Researcher: The target is an ABM domain-containing protein from Hymenochaetales: MASTPDAFSNKVILVAQVSAKPGKGDDLQRYLTAIHKFSNSDGEPGCLTFRTSRSGDKFVVFEEYADKAAVAKHFEGEQFKAFVAAAPEIAEGGPTLAYYEEFTSA

The starting binder is a nanobody: QVQLVESGGGLVQPGGSLRLSCAASRSISWRKTMGWYRQAPGKERESVASHSFYGITKYADSVKGRFTISRDNAKNTVYLQMNSLKPEDTAVYYCTTRDEVKKEISWGQGTQVTVSS

Predicted structure:
Amino acid sequence: MASTPDAFSNKVILVAQVSAKPGKGDDLQRYLTAIHKFSNSDGEPGCLTFRTSRSGDKFVVFEEYADKAAVAKHFEGEQFKAFVAAAPEIAEGGPTLAYYEEFTSA
Amino acid sequence: QVQLVESGGGLVQPGGSLRLSCAASRSISWRKTMGWYRQAPGKERESVASHSFYGITKYADSVKGRFTISRDNAKNTVYLQMNSLKPEDTAVYYCTTRDEVKKEISWGQGTQVTVSS
């Protein structure tokens, strides 16, 4: 995995992981749900995939972006900024971000 | 408060390379964007490069392909690798942090880079 998509020339896959503090799982889910709704809307056309998942207090988000610029726009989004502001109260540190390039059978 | 201390500046010939370092006095919050600005004599400060905690880097057009920003979390340090230096890169280079929540920018004291024969 890569910690930055700088070397990528095409679509960007991002796997994000974050854990909620004890008792804060539903709060964290609400913030991720707000991001999910926006990123899957016409407001973020560069986000091609945004799928959220949860196991207990652990969350994984699978994301796909058209290019590096689309990734940057995603992180400038108001819903993401709201999560960042809330994170010290609800999450165990910041999200872990891992970048991949997609490969296919073609 | 985070204090930022730059090092690695100096005199170099055109085509040469320098690596600037910026040490932070405290652990850099996962929510902060690190960056480099520069100011040439008689000009305004301009952004050179930035590195968000998300791993997104941005560069001024004038330095793309020649400069690389990187970040070492274990050392609380950010770097600027400057290759293929030109006389127009001569400036005082400042390390910065930007708090993504408070939208405040902290500045280092600056380090001089001079590119001349």
């Amino acid at each position: 995995m890569a910690s930055t998509p700088d070397a990528f020339s095409n679509k960007v896959i991002l796997v994000a992981q974050v854990s909620a503090k004890p008792g804060k799982g539903d709060d964290l889910q609400r913030y991720l749900t707000a991001i999910h709704k926006f990123s899957n809307s016409d407001g973020e056309p560069g986000c091609l995939t945004f799928r959220t998942s949860r196991s207990g207090d652990k969350f994984v988000v699978f994301e796909e972006y058209a290019d590096k610029a689309a990734v940057a726009k995603h992180f400038e989004g108001e819903q993401f900024k709201a999560f960042v502001a809330a994170a010290p109260e609800i999450a165990e540190g910041g999200p872990t971000l891992a970048y991949y390039e997609e490969f296919t059978s073609a | 408060q985070v204090q930022l201390v730059e090092s690695g500046g100096g005199l170099v010939q055109p085509g040469g390379s320098l690596r600037l370092s910026c040490a932070a006095s405290r652990s850099i919050s996962w929510r902060k964007t690190m960056g480099w600005y520069r100011q040439a004599p008689g000009k305004e400060r301009e952004s050179v490069a930035s590195h968000s905690f998300y791993g997104i880097t941005k560069y001024a057009d004038s330095v793309k392909g020649r400069f690389t920003i990187s970040r070492d979390n274990a050392k609380n340090t950010v770097y600027l690798q400057m290759n293929s230096l030109k006389p127009e890169d001569t400036a005082v280079y400042y390390c910065t942090t930007r708090d993504e929540v408070k939208k405040e920018i902290s500045w280092g004291q600056g380090t001089q880079v001079t590119v001349s024969s």

How does it sit?

Modeller: Structures and binding effects here are all computed, not measured. Numbering is sequential along each chain, not an antibody scheme.

In the binder's CDR1, W30 lies against target V84, A87, G94 and P95. R31 and CDR3's V101 also meet target V84. In CDR2, F53 touches target F80 and P95, Y54 rests on target F75 and F80, and I56 meets target P5, V71 and A72. Binder Y54 and G55 make backbone hydrogen bonds to target Y99 and T4 respectively. Binder T57 hydrogen-bonds to target D6, and K58 forms a salt bridge with target E76.

Researcher: Does G55N+T57I undermine what this design already does well?

Modeller: Yes, predicted binding falls, and the mutant has no reliable placement. Both positions originally make hydrogen bonds to the target's N-terminal loop, but the pair doesn't show which substitution is responsible.

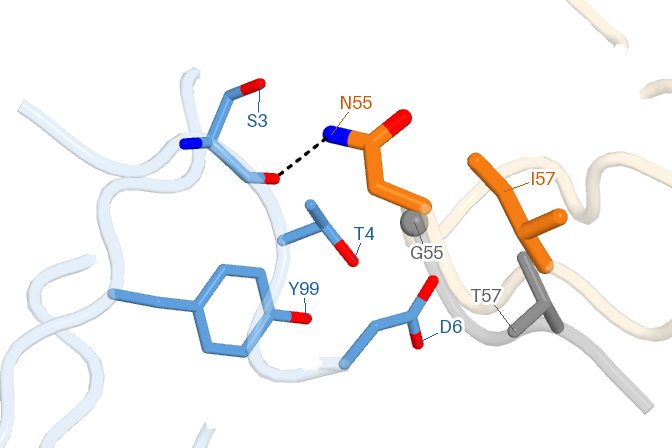
G55N+T57I near target T4 and D6, with old side chains gray, new ones orange and target residues blue. Dashes in these pictures mark polar contacts in a single prediction; the text counts only contacts that most of the models share.

Researcher: Does F53W+Y54F+T57I raise, lower or preserve binding?

Modeller: It raises predicted binding greatly and becomes the working design. W53 keeps target F80 and P95 and reaches L97, plausibly through its larger ring. F54 retains tyrosine's contacts, including the backbone bond, which needs no hydroxyl. I57 loses the hydrogen bond to target D6 but still rests against it, and binder W30 gains target G93. No substitution can take sole credit.

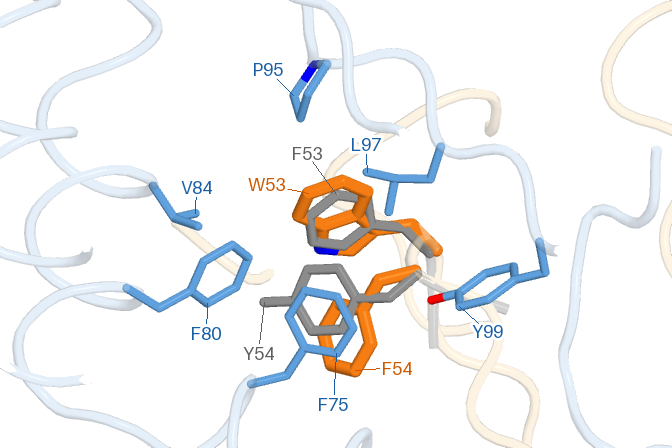
F53W+Y54F among target F75, F80, P95 and L97.

Researcher: Does F54L+G55L+I56M favour binding or disfavour it?

Modeller: The prediction strongly disfavours it. Three consecutive CDR2 contact residues change together, and without a trustworthy pose their effects can't be separated.

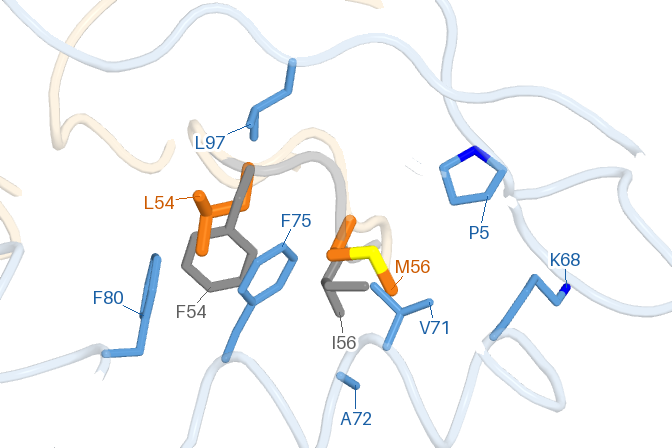
F54L+I56M beside target V71, A72, F75 and F80.

Researcher: What is the net effect of I56F alone?

Modeller: A large predicted loss, with no settled pose. Isoleucine fits against V71 and A72 on a target helix, where a rigid aromatic ring may be too bulky.

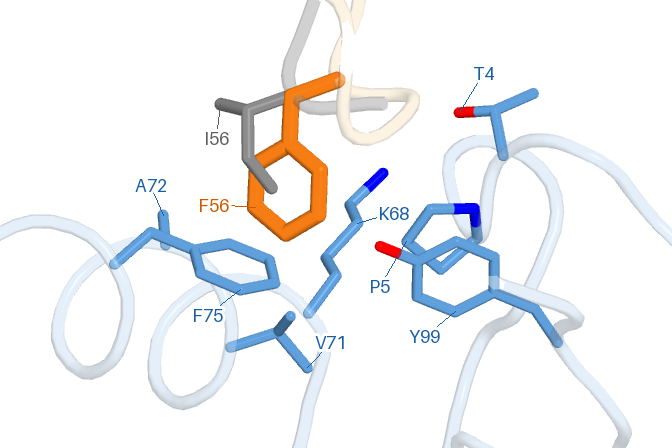
I56F near target V71, A72 and F75.

Researcher: Is the G55T mutant a poorer binder than the working design?

Modeller: Yes, it is predicted to be far poorer, and it can't be placed with confidence. Glycine's backbone bond to target T4 may require a close approach or a conformation that a branched side chain obstructs.

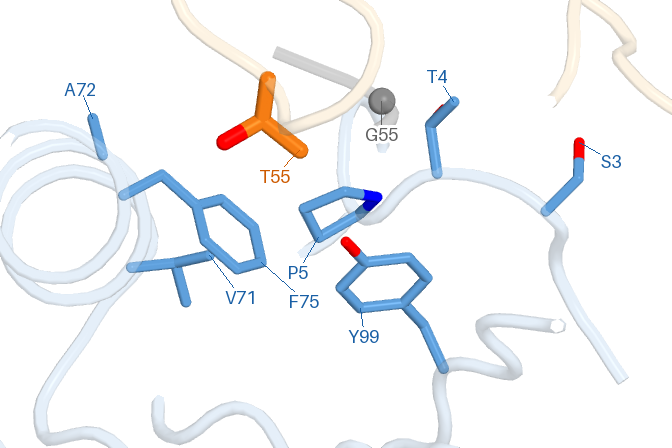
G55T beside target S3, T4 and P5.

Researcher: Does binding get worse or better with W30M+F54M+G55Y?

Modeller: Much worse, by prediction, with no dependable pose. Two aromatic contact residues become flexible methionines, though replacing G55 might be enough to explain it, given G55T.

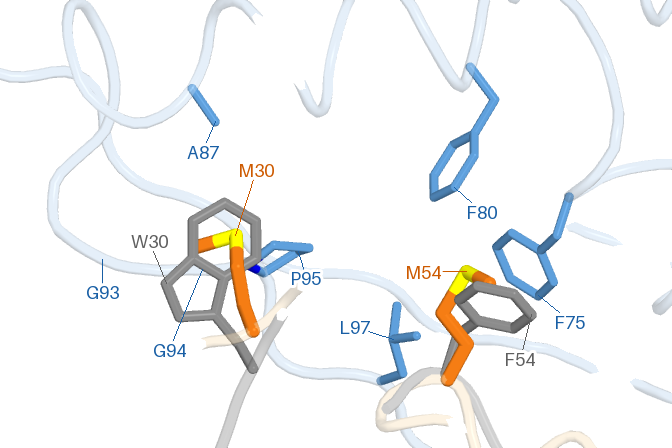
W30M+F54M laid onto the earlier design's pose, near target F75, F80, A87 and P95.

Researcher: Does F54L+I56F undermine the working design?

Modeller: Yes, modelled binding drops sharply and no clear arrangement emerges. I56F does that alone, so the cost of removing the ring that lies on target F75 and F80 remains unknown.

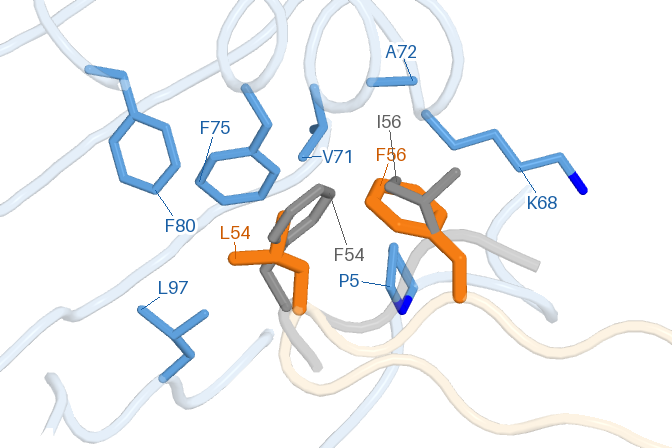
F54L+I56F among target V71, A72, F75 and F80.

Researcher: Does the reversion I57T raise, lower or preserve binding?

Modeller: It lowers predicted binding, although threonine regains its hydrogen bond to target D6 and binder I56 regains target P5. The contacts don't explain this. Perhaps the bond barely repays the cost of stripping water from its partners. Isoleucine stays.

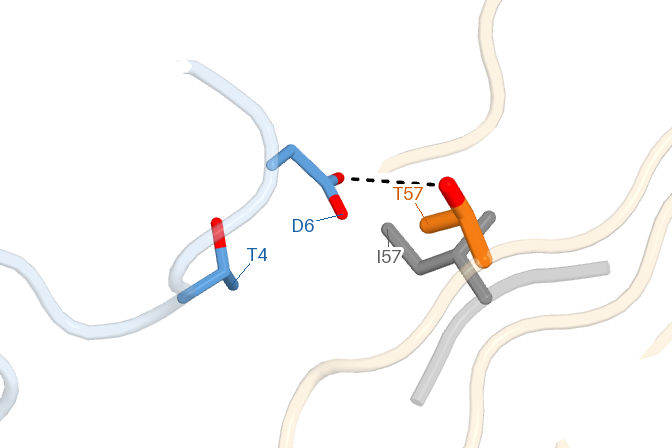
I57T beside target T4 and D6.

Researcher: Does W30F+W53Y+I56F favour binding?

Modeller: It heavily disfavours computed binding, leaving the pose uncertain. Both tryptophans around target P95 shrink, but with I56F present the smaller rings can't be judged.

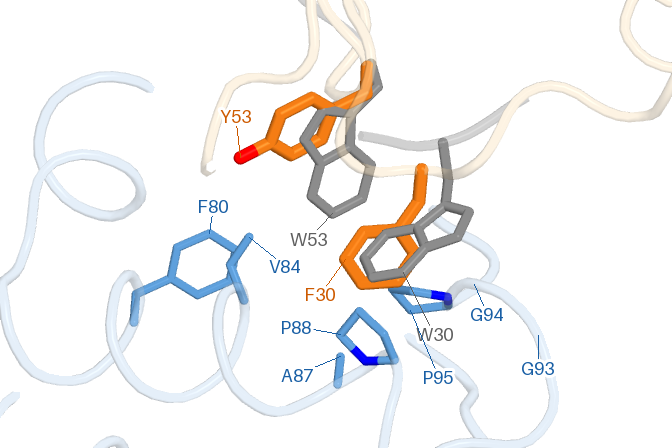
W30F+W53Y near target F80, V84, A87 and P95.

Researcher: What is the net effect of W30I+I57T+E100I?

Modeller: A predicted loss. I30 keeps target V84, A87 and P95 but gives up G93 and G94. In CDR3, I100 meets target V84, whereas glutamate had no steady partner. Elsewhere, binder F54 gains target V84 and L97, while W53 trades target F80 for G94, V101 leaves target V84 and G55 loses its bond to target T4. I57T, unfavourable alone, may account for part of the loss.

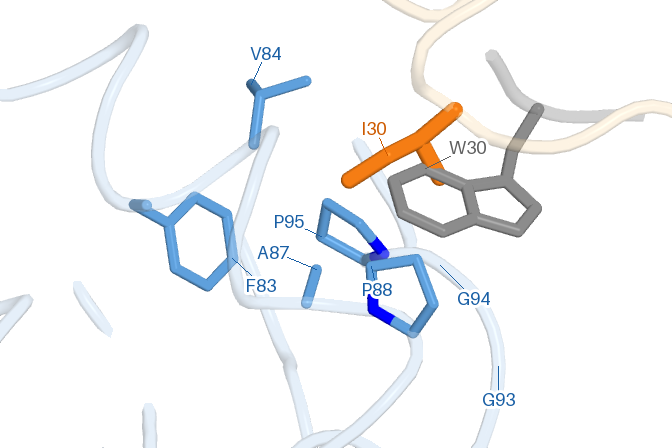
W30I near target V84, A87, G94 and P95.

Researcher: Is W53T a poorer binder?

Modeller: Yes, a poorer one in the prediction. Tryptophan spans target F80, P95 and L97, while threonine, probably too short, holds no steady contact. Binder F54 picks up target L97 and I56 picks up target F75, without making up the difference.

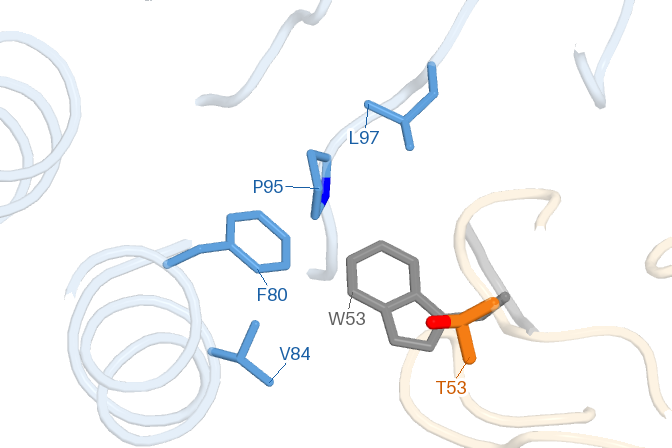
W53T beside target F80, P95 and L97.

Researcher: Is binding worse or better with W30F+G55D+I57V?

Modeller: It is expected to be much worse, and no credible pose appears. Losing glycine is again a suspect, and aspartate may also be repelled by target D6, but the other substitutions could contribute.

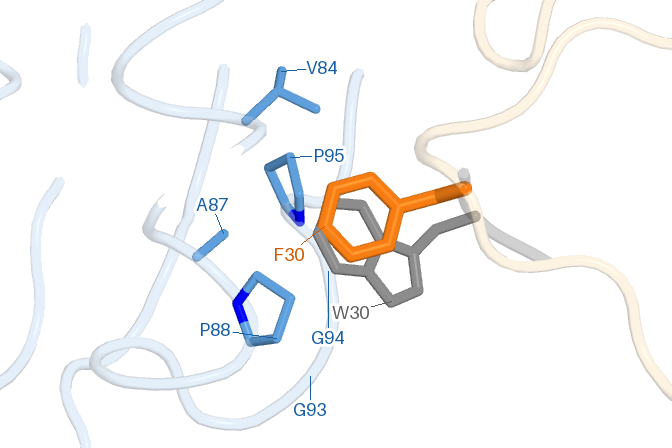
W30F near target V84, A87, G94 and P95.

Researcher: Does I57F undermine the working design?

Modeller: Yes, predicted binding weakens, even though the ring keeps target D6 and adds T4. Contacts alone don't account for that. With threonine also worse, this position seems to suit a medium-sized aliphatic side chain.

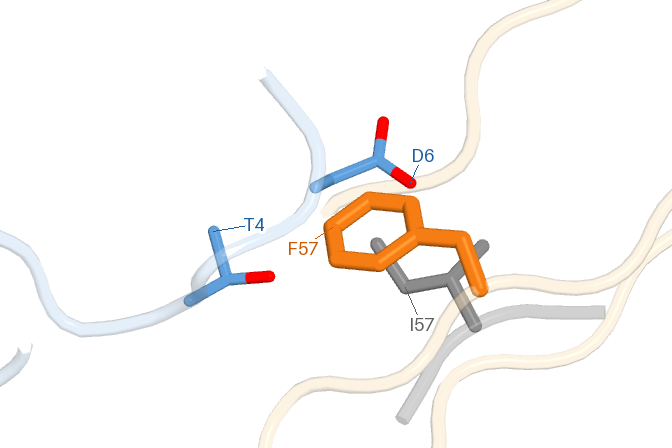
I57F beside target T4 and D6.

Researcher: Does V101I raise, lower or preserve binding?

Modeller: It raises modelled binding and is carried forward. One carbon larger, this CDR3 side chain keeps target V84 and reaches P88, probably burying more nonpolar surface. Binder I56 also gains target F75.

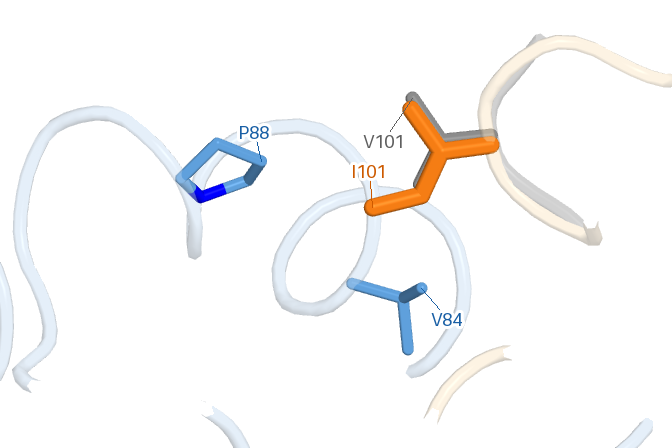
V101I beside target V84 and P88.

Researcher: Does I56L+I101V favour binding or disfavour it?

Modeller: It strongly disfavours predicted binding. I56 sits against target V71, A72 and F75, whereas leucine only grazes A72. Binder V101 loses target P88, and F54 loses target F80. The reversion undoes the last gain, but the size of the drop suggests that branching at position 56 matters too, since leucine and isoleucine are isomers.

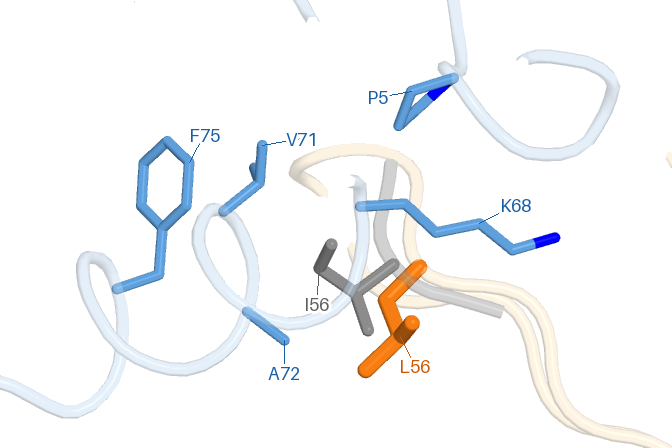
I56L near target V71, A72 and F75.

Researcher: What is the net effect of F54D+I101E?

Modeller: A large computed loss, with no convincing placement. Both substitutions bring carboxylates to nonpolar patches, target F75 and F80 for one and target V84 and P88 for the other. Burying charge there is probably costly.

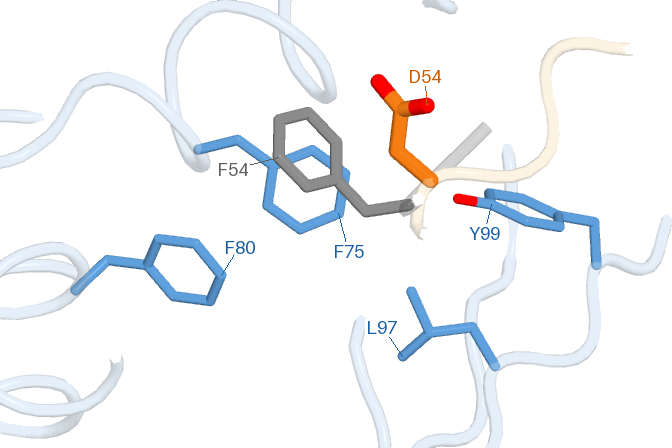
F54D among target F75, F80, L97 and Y99.

Researcher: Is W30M+E100I a poorer binder than the working design?

Modeller: No, it is predicted to be better, and both substitutions are kept. M30 retains target A87, G94 and P95 and exchanges G93 for V84. I100 only brushes target K81 and V84, where glutamate made no lasting contact. Binder R31 and F54 also gain target V84, while W53 trades target F80 for G94 and I101 loses target P88. Closer packing around V84 may explain the gain, but neither substitution is tested alone.

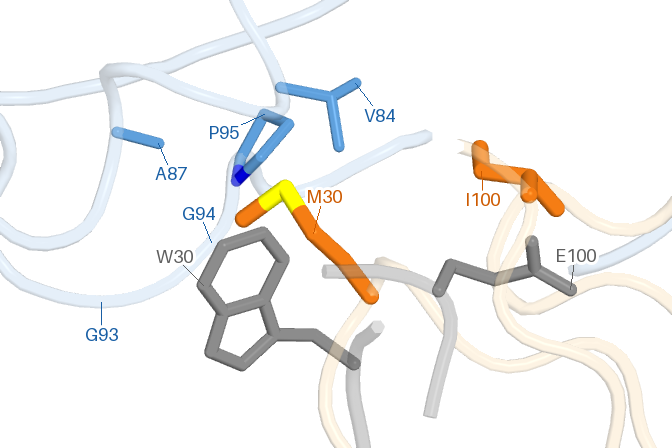
W30M+E100I near target V84, A87, G94 and P95.

Researcher: Which design is best overall?

Modeller: The one carrying W30M+F53W+Y54F+T57I+E100I+V101I. It is predicted to bind far better than the start, with moderate confidence in its interface. Its sequence is: QVQLVESGGGLVQPGGSLRLSCAASRSISMRKTMGWYRQAPGKERESVASHSWFGIIKYADSVKGRFTISRDNAKNTVYLQMNSLKPEDTAVYYCTTRDIIKKEISWGQGTQVTVSS

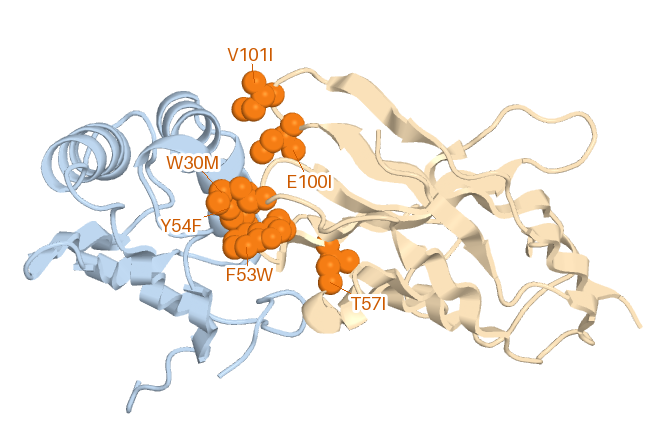
The whole final complex, with the target pale blue, the binder pale orange and side chains that differ from the start as orange spheres.

Researcher: What does this target want from a binder?

Modeller: The predictions favour a largely nonpolar face built around CDR2. They favour a large aromatic at 53 against target P95, phenylalanine at 54 on target F75 and F80, glycine at 55 beside target T4, and isoleucine at both 56 and 57. Backbone bonds to target T4 and Y99 persist, as does the salt bridge from binder K58 to target E76, whose contribution is untested.

Around target V84, they favour methionine at 30 together with isoleucine at 100. Isoleucine at 101 also helps, though neither CDR3 isoleucine makes firm contact in the final pose. Binder K103 ends up near target K81, a possible repulsion that no mutant examines.

They argue against threonine at 53, threonine or phenylalanine at 57, phenylalanine and probably leucine at 56, and paired acidic residues at 54 and 101. Every mutant that replaces G55 is predicted to bind worse. Shape seems to matter as much as hydrophobicity, and an extra contact or hydrogen bond need not improve predicted binding.